# Interface edits in a nanobody modelled against a lipoate–protein ligase

Target, lipoate–protein ligase from Candidatus Thorarchaeota: MELLKVRFMRESSYKIPDGKLVKVKLQVSVGQIENIKILGDFFLHPEEAIQNIEEALIGAPEDENIIETRISNTLAEMEASFIGATARDIAKTIMIAWEANDL

Starting nanobody (VHH): QWQLVESGGGLVQAGGSLRLSCTASGFTFSLYVMGWYRQTAGNEREWVAFIADDGDTIYADSVKGRFTISRDNAKNTVYLQMNSLKPEDTAVYYCAAARTSPDRPPGRFQYWGQGTPVTVSS

Modelled complex:
């Protein structure tokens, strides 16, 4: 095993009240998002926008409002829409993942 | 074999109403997000409205307050009630279906109907 290639993925799940499940896989380095994967049983149209959202979050600090704003801006740029989740819900799920494995 | 069959399109005066229906078969309807798209000549399809498997809805800004999407899982049918129609609503309307999963990226539309034309005259 090459330890330099093994990176700790932080993970979270958030069940939106009366909504869908959001999952996040997160790598953080130097107080910034290094890598992120957004999953769940919600819908995003067009589906390609998920990659643009993930890319727009690279380098984001641990700040829920900044993260939400980056998501919302990308949705607007792509003319994309969620069903069963909101940009706030995704940002909240990211914050949960950020805090999950401080130990 | 899956099938999506739209109906209810036609010619209507501006300010009028139409109700589109889409009946599905060959897949478990209740597990799918259903949607309506529309396409005008020379343009890409644009989304109109989606209804999730749990009944949550979302609308394009251009139709909010005028269109209502609904579903009847017992009849495997999704509806689009279109009120206060404008000439710019003239398009071919397509029904579409997508499945989601909690362990995958957000879903994409996999099944498409043949479309039903709607013409709104001034």
């Amino acid at each position: 095993m090459e330890l330099l290639k093994v990176r700790f993925m932080r993970e979270s799940s958030y069940k939106i009240p009366d909504g869908k499940l959001v999952k996040v896989k997160l790598q953080v380095s130097v107080g910034q998002i290094e890598n992120i994967k957004i999953l769940g049983d919600f819908f995003l149209h067009p589906e390609e926008a998920i990659q643009n959202i993930e890319e727009a979050l690279i380098g984001a600090p641990e700040d829920e409002n900044i993260i939400e704003t980056r998501i919302s801006n990308t949705l607007a740029e792509m003319e994309a829409s969620f069903i069963g989740a909101t940009a706030r819900d995704i940002a909240k799920t990211i914050m949960i993942a950020w805090e999950a494995n401080d130990l | 074999q899956w099938q999506l069959v739209e109906s209810g399109g036609g010619l209507v005066q501006a300010g009028g109403s139409l109700r589109l229906s889409c009946t599905a078969s060959g897949f478990t309807f209740s597990l799918y997000v259903m949607g309506w798209y529309r396409q005008t000549a020379g343009n890409e399809r644009e989304w109109v409205a989606f209804i999730a498997d749990d009944g949550d809805t979302i609308y394009a800004d251009s139709v909010k307050g005028r269109f209502t999407i609904s579903r009847d899982n017992a009849k495997n049918t999704v509806y689009l009630q279109m009120n206060s129609l404008k000439p710019e609503d003239t398009a071919v309307y397509y029904c579409a279906a997508a499945r989601t999963s909690p362990d995958r990226p957000p879903g994409r539309f996999q099944y498409w109907g043949q479309g039903t034309p709607v013409t709104v005259s001034s």

The site centres on the target's L39–H45 segment, in which strand residues flank a short loop at D41 and F42. Around it lie K20, K23 and I83 on strands, and the helical residues E47 and I50. Numbering is sequential along each chain and follows no antibody scheme.

In the starting binder, CDR3 runs along the central segment and reaches target K23, E47 and I50. CDR2 meets target K20, F43, H45 and I83, while CDR1 touches F43 and the framework meets H45.

All structures and binding changes here are computational predictions, not measurements. Each mutant is compared with the template, the best design up to that point.

## 1. D53S and S101D

This pair of edits is predicted to be beneficial. In CDR2, position 53 trades a salt bridge to target K20 for a hydrogen bond, while position 101 in CDR3 still only grazes target G40 and D41. Binder W47 gains a hydrogen bond to target H45, and binder P102 a backbone hydrogen bond to target G40. These may outweigh the packing that binder V33, A98 and T100 lose against target F43, but neither edit can be credited alone. Both carry forward.

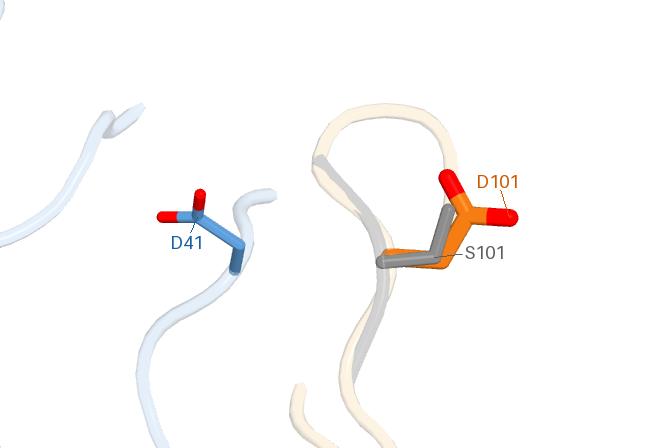
S101D near target D41, with the old side chain in gray, the new one in orange and the target in blue. Only one of the repeated predictions is pictured each time, with dashes for its possible hydrogen bonds; the text counts only contacts that most of the models share.

## 2. D101K

The modelled interface deteriorates sharply. Binder D101 has only marginal contact with target G40 and D41, and the lysine mutant cannot be placed reliably. A positive charge might seem suited to the nearby target aspartate, so the local contacts do not explain the loss.

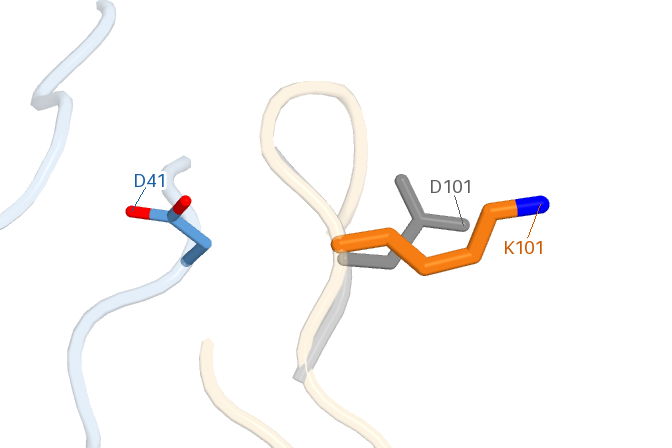
D101K beside target D41.

## 3. G107I

This edit is expected to reduce affinity greatly. G107 in CDR3 lightly touches target F42, F43, L44 and E47, and with isoleucine no dependable binding arrangement emerges. The loop may need glycine's small size or its unusual backbone freedom.

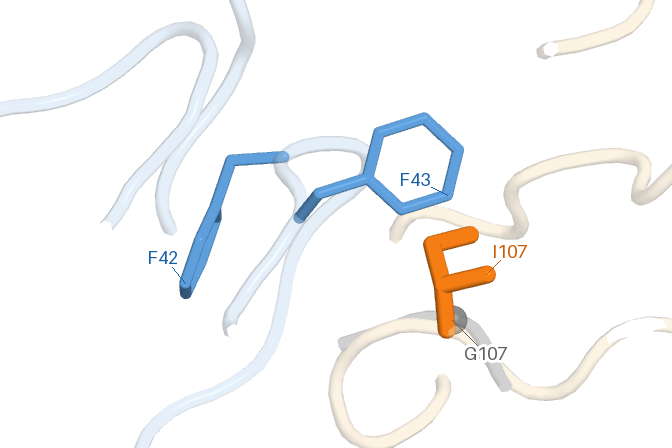
G107I with target F42 and F43.

## 4. T100N

Asparagine at this CDR3 position is predicted to be deleterious. Like threonine, it packs against target D41 and hydrogen-bonds to its backbone, and both it and binder V33 gain contact with target F43. However, target H45 loses its packing with binder Y37 and its hydrogen bond with binder W47, which may be the greater cost.

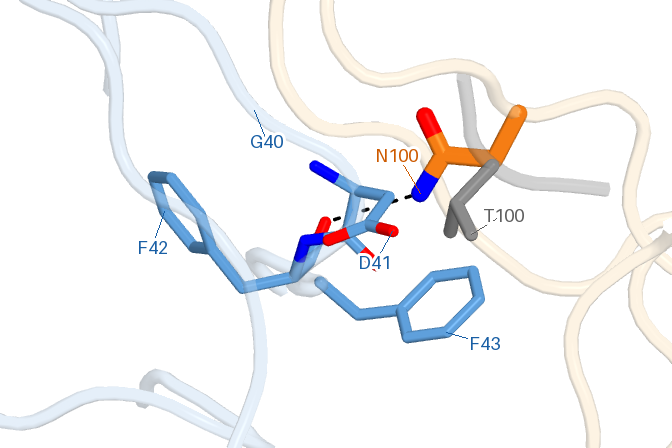
T100N with target G40, D41, F42 and F43.

## 5. I58Y and D101V

Together, these edits are expected to reduce affinity. In the template, I58 of CDR2 rests on target S81 and I83, and binder D101 skirts target G40 and D41. The mutant's placement is uncertain, and the effect of a bulkier residue at 58 cannot be separated from that of removing the charge at 101.

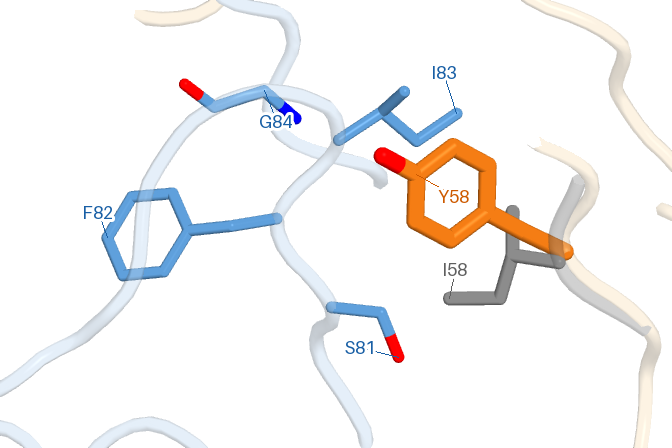
I58Y, overlaid on the template's pose, with target S81, F82, I83 and G84.

## 6. P102E

The modelled interface deteriorates with glutamate here. P102 in CDR3 packs against target D41 and shares a backbone hydrogen bond with target G40, whereas the mutant has no reliable pose. Proline's ring may hold the loop in the shape these contacts require.

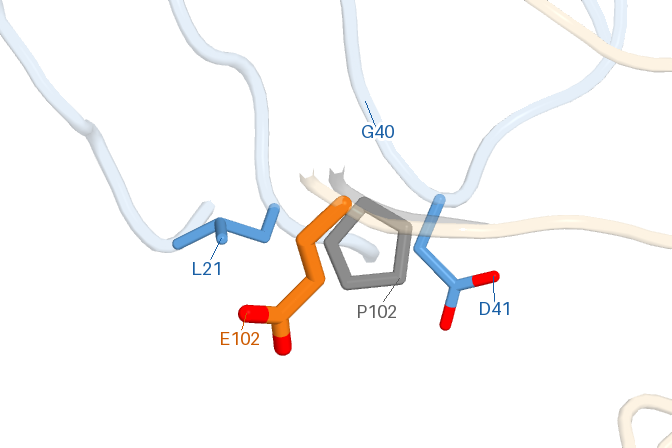
P102E with target L21, G40 and D41.

## 7. D103I

The edit is predicted to be strongly deleterious. D103 in CDR3 forms a salt bridge with target K23, which isoleucine cannot do. Losing that charge pair is a plausible cause, although the mutant complex is too uncertain for its contacts to be read.

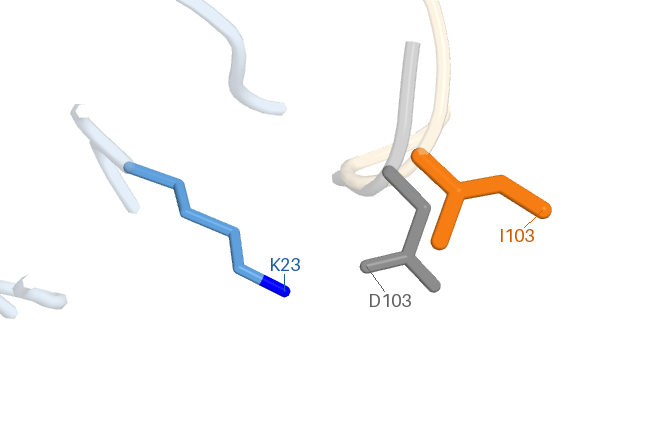
D103I beside target K23.

## 8. D54H

Histidine at this CDR2 position is expected to reduce affinity. The template's aspartate only brushes target K20, and histidine stays in similarly faint contact with target K20 and G84. Target F43 gains packing from binder V33 and loses it from binder P106. A negative charge near the lysine may be useful even without close contact.

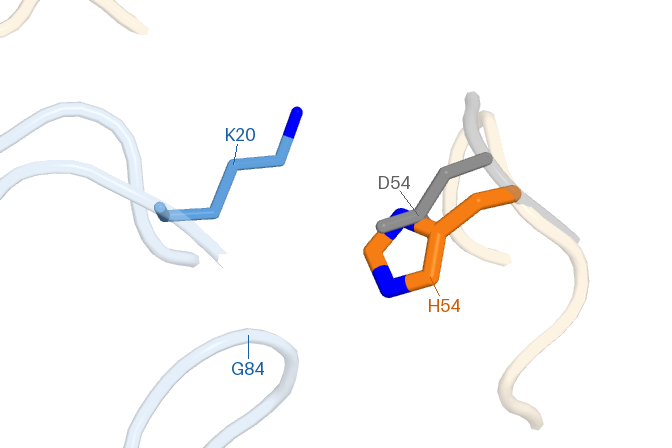
D54H with target K20 and G84.

## 9. P102Y

With tyrosine, the modelled interface deteriorates severely. No trustworthy pose remains in which to assess the contacts that proline makes with target G40 and D41. Since an acidic and an aromatic replacement both fare badly, the loss of proline's backbone constraint is a likely common factor, perhaps compounded here by bulk.

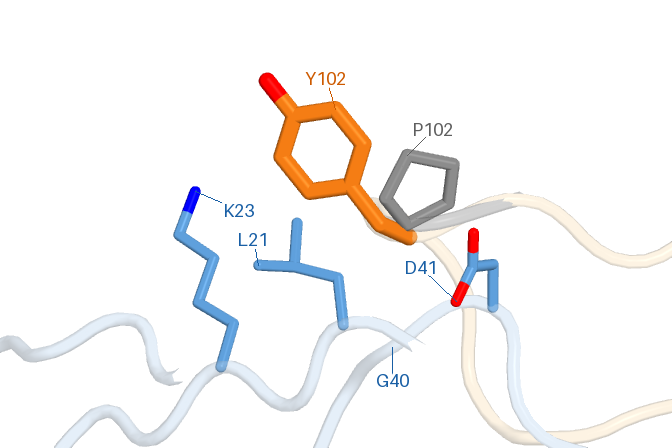
P102Y with target L21, K23, G40 and D41.

## 10. D103L

Leucine is predicted to be deleterious. The salt bridge to target K23 gives way to glancing contact with target K23 and L39, and binder P102 loses its backbone hydrogen bond to target G40. The penalty is smaller than with isoleucine, but both mutants suggest that the charge pair helps anchor CDR3.

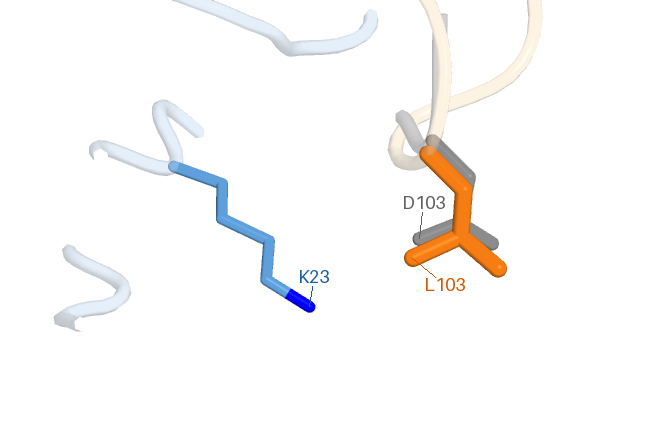
D103L beside target K23.

## 11. R104Q

This CDR3 edit is expected to enhance affinity. Glutamine keeps the backbone hydrogen bond that arginine makes with target G40, a contact that needs no particular side chain. At target F43, binder V33 gains packing and binder P106 loses it. Hydrogen bonds from binder W47 to target H45 and from binder T100 to target D41 also disappear, so the contacts offer no clear reason for the gain. R104Q joins the template.

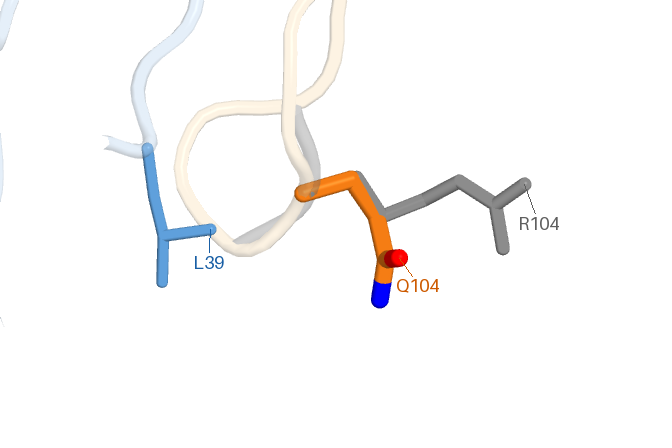
R104Q near target L39.

## 12. A52D

The modelled interface improves. Alanine at this CDR2 position scarcely reaches target I83, whereas aspartate packs against it. The larger side chain may fill the space better, and its charge may suit nearby target K20, although no salt bridge between them appears. A52D is carried forward.

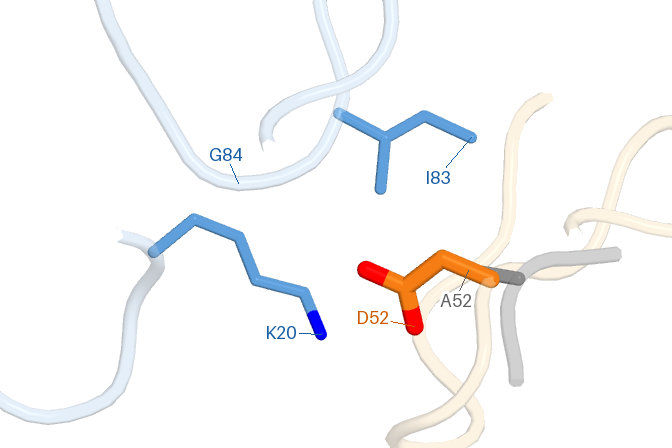
A52D with target K20, I83 and G84.

## 13. S53G

The edit is predicted to be neutral. Binder S53 hydrogen-bonds to target K20, while glycine makes no consistent target contact, suggesting that this bond contributes little. The template keeps serine.

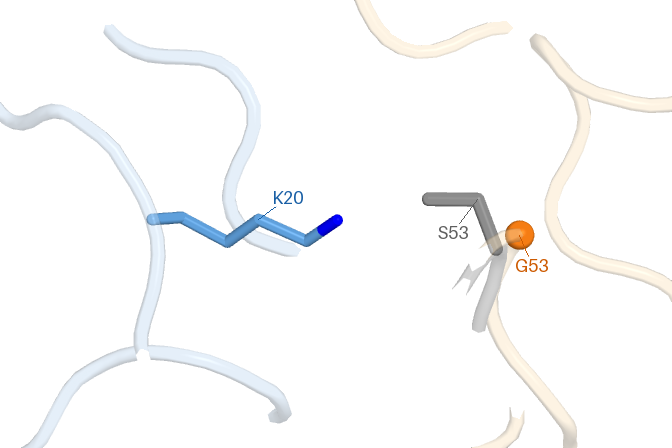
S53G beside target K20.

## 14. G107H and R108I

A large reduction in affinity is expected from this CDR3 pair. Histidine retains glycine's faint contacts with target F43 and E47 and adds one with L44. Isoleucine packs against target E47 as arginine does, but lacks the complementary charge. Binder T100 regains its hydrogen bond to the backbone of target D41, to no avail. Given G107I, the loss of glycine could account for the result, though the two edits are not separated.

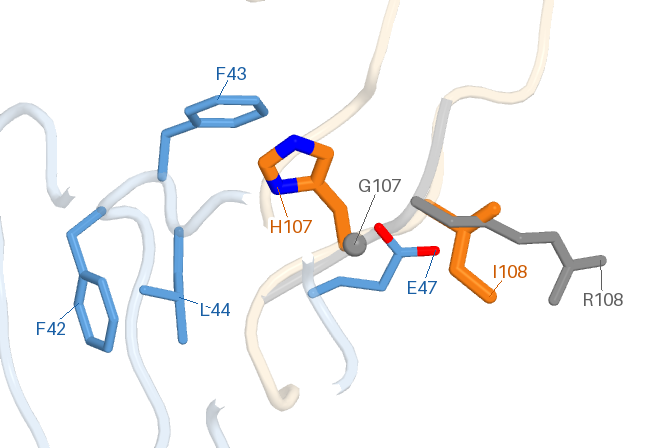
G107H and R108I with target F42, F43, L44 and E47.

## 15. G107L

This mutant is predicted to be strongly deleterious. Leucine, like glycine, only skims target F43 and E47, so the contacts do not account for the drop. Every mutant that replaces binder G107 fares far worse, consistent with a loop conformation that depends on glycine.

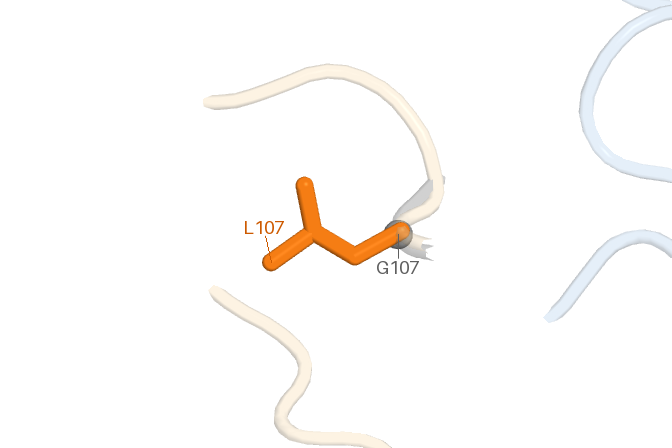
Close-up of G107L, with no target residue near enough to be drawn.

## 16. F50W and P105Y

The modelled interface deteriorates greatly, and the binder shifts on the target. In CDR2, tryptophan keeps phenylalanine's contact with target F43 but exchanges H45 for I83. In CDR3, tyrosine keeps proline's contact with target L39, adds packing on target I50 and E54, and hydrogen-bonds to E54.

Binder W47 also moves from target H45 to I83, and binder A98 meets target F43. Binder D52 leaves target I83 for a salt bridge with target K20, which loses its hydrogen bond to binder S53. The larger rings may displace the binder from a better fit despite the new contacts, but neither edit can be singled out.

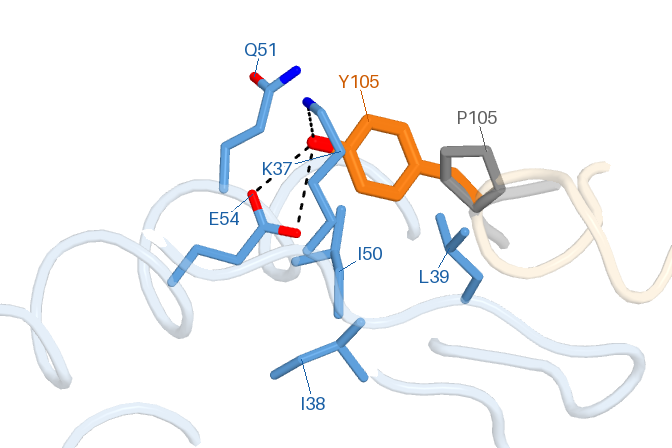
P105Y with target residues including L39, I50 and E54.

## 17. T57V

Affinity is expected to stay about the same. T57 in CDR2 makes slight contact with target I83, and the similarly sized valine makes none that persists, as befits a peripheral position. The template keeps threonine.

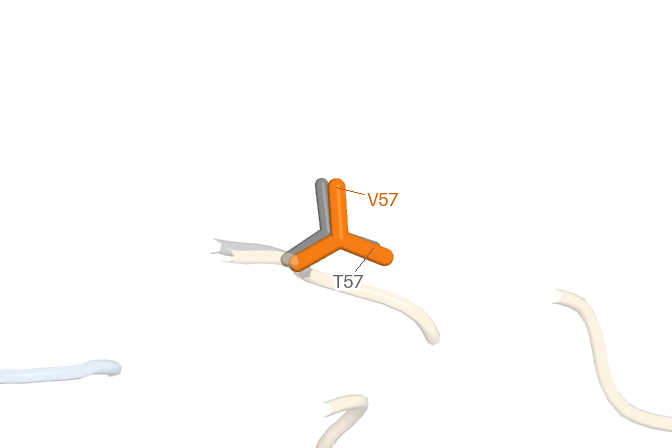
Close-up of T57V, with no target residue within drawing range.

## The final design and what the target favors

Best design: QWQLVESGGGLVQAGGSLRLSCTASGFTFSLYVMGWYRQTAGNEREWVAFIDSDGDTIYADSVKGRFTISRDNAKNTVYLQMNSLKPEDTAVYYCAAARTDPDQPPGRFQYWGQGTPVTVSS

This nanobody carries A52D, D53S, S101D and R104Q. Its interface is modelled with confidence and is predicted to be far better than that of the starting design.

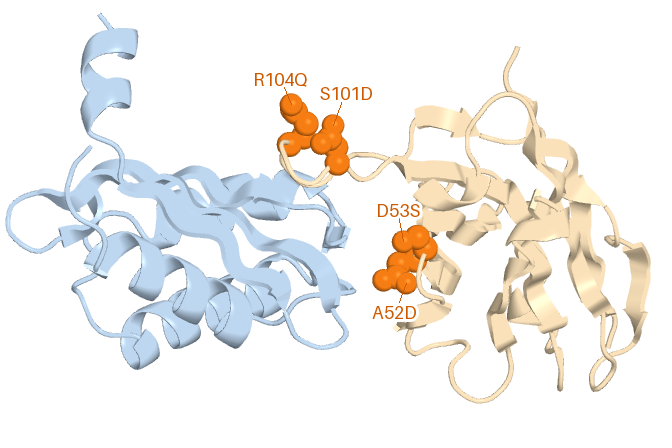
The final complex, with the target in pale blue, the binder in pale orange and the side chains that differ from the start as orange spheres.

The predictions favor a CDR3 that keeps its shape along target L39–L44. Binder P102 and Q104 make backbone hydrogen bonds to target G40, and binder D103 pairs with target K23. Proline at 102, an acidic residue at 103 and glycine at 107 are the clearest preferences. Glutamine is favored over arginine at 104, and threonine over asparagine at 100.

Hydrophobic packing surrounds this loop. Binder V33, F50 and F109 cover target F43, binder W47 and F50 meet target H45, and binder P105 and P106 lie against target L39, F42, L44 and I50, though none of these binder residues is tested alone. In CDR2, the predictions favor aspartates at 52 and 54, beside target I83 and K20 respectively, while 53 and 57 tolerate the small replacements tried.

The edits predicted to be worth avoiding are replacements of binder P102 or G107, hydrophobic residues at 103, lysine at 101, histidine at 54, and larger aromatic residues at 50 and 105 together.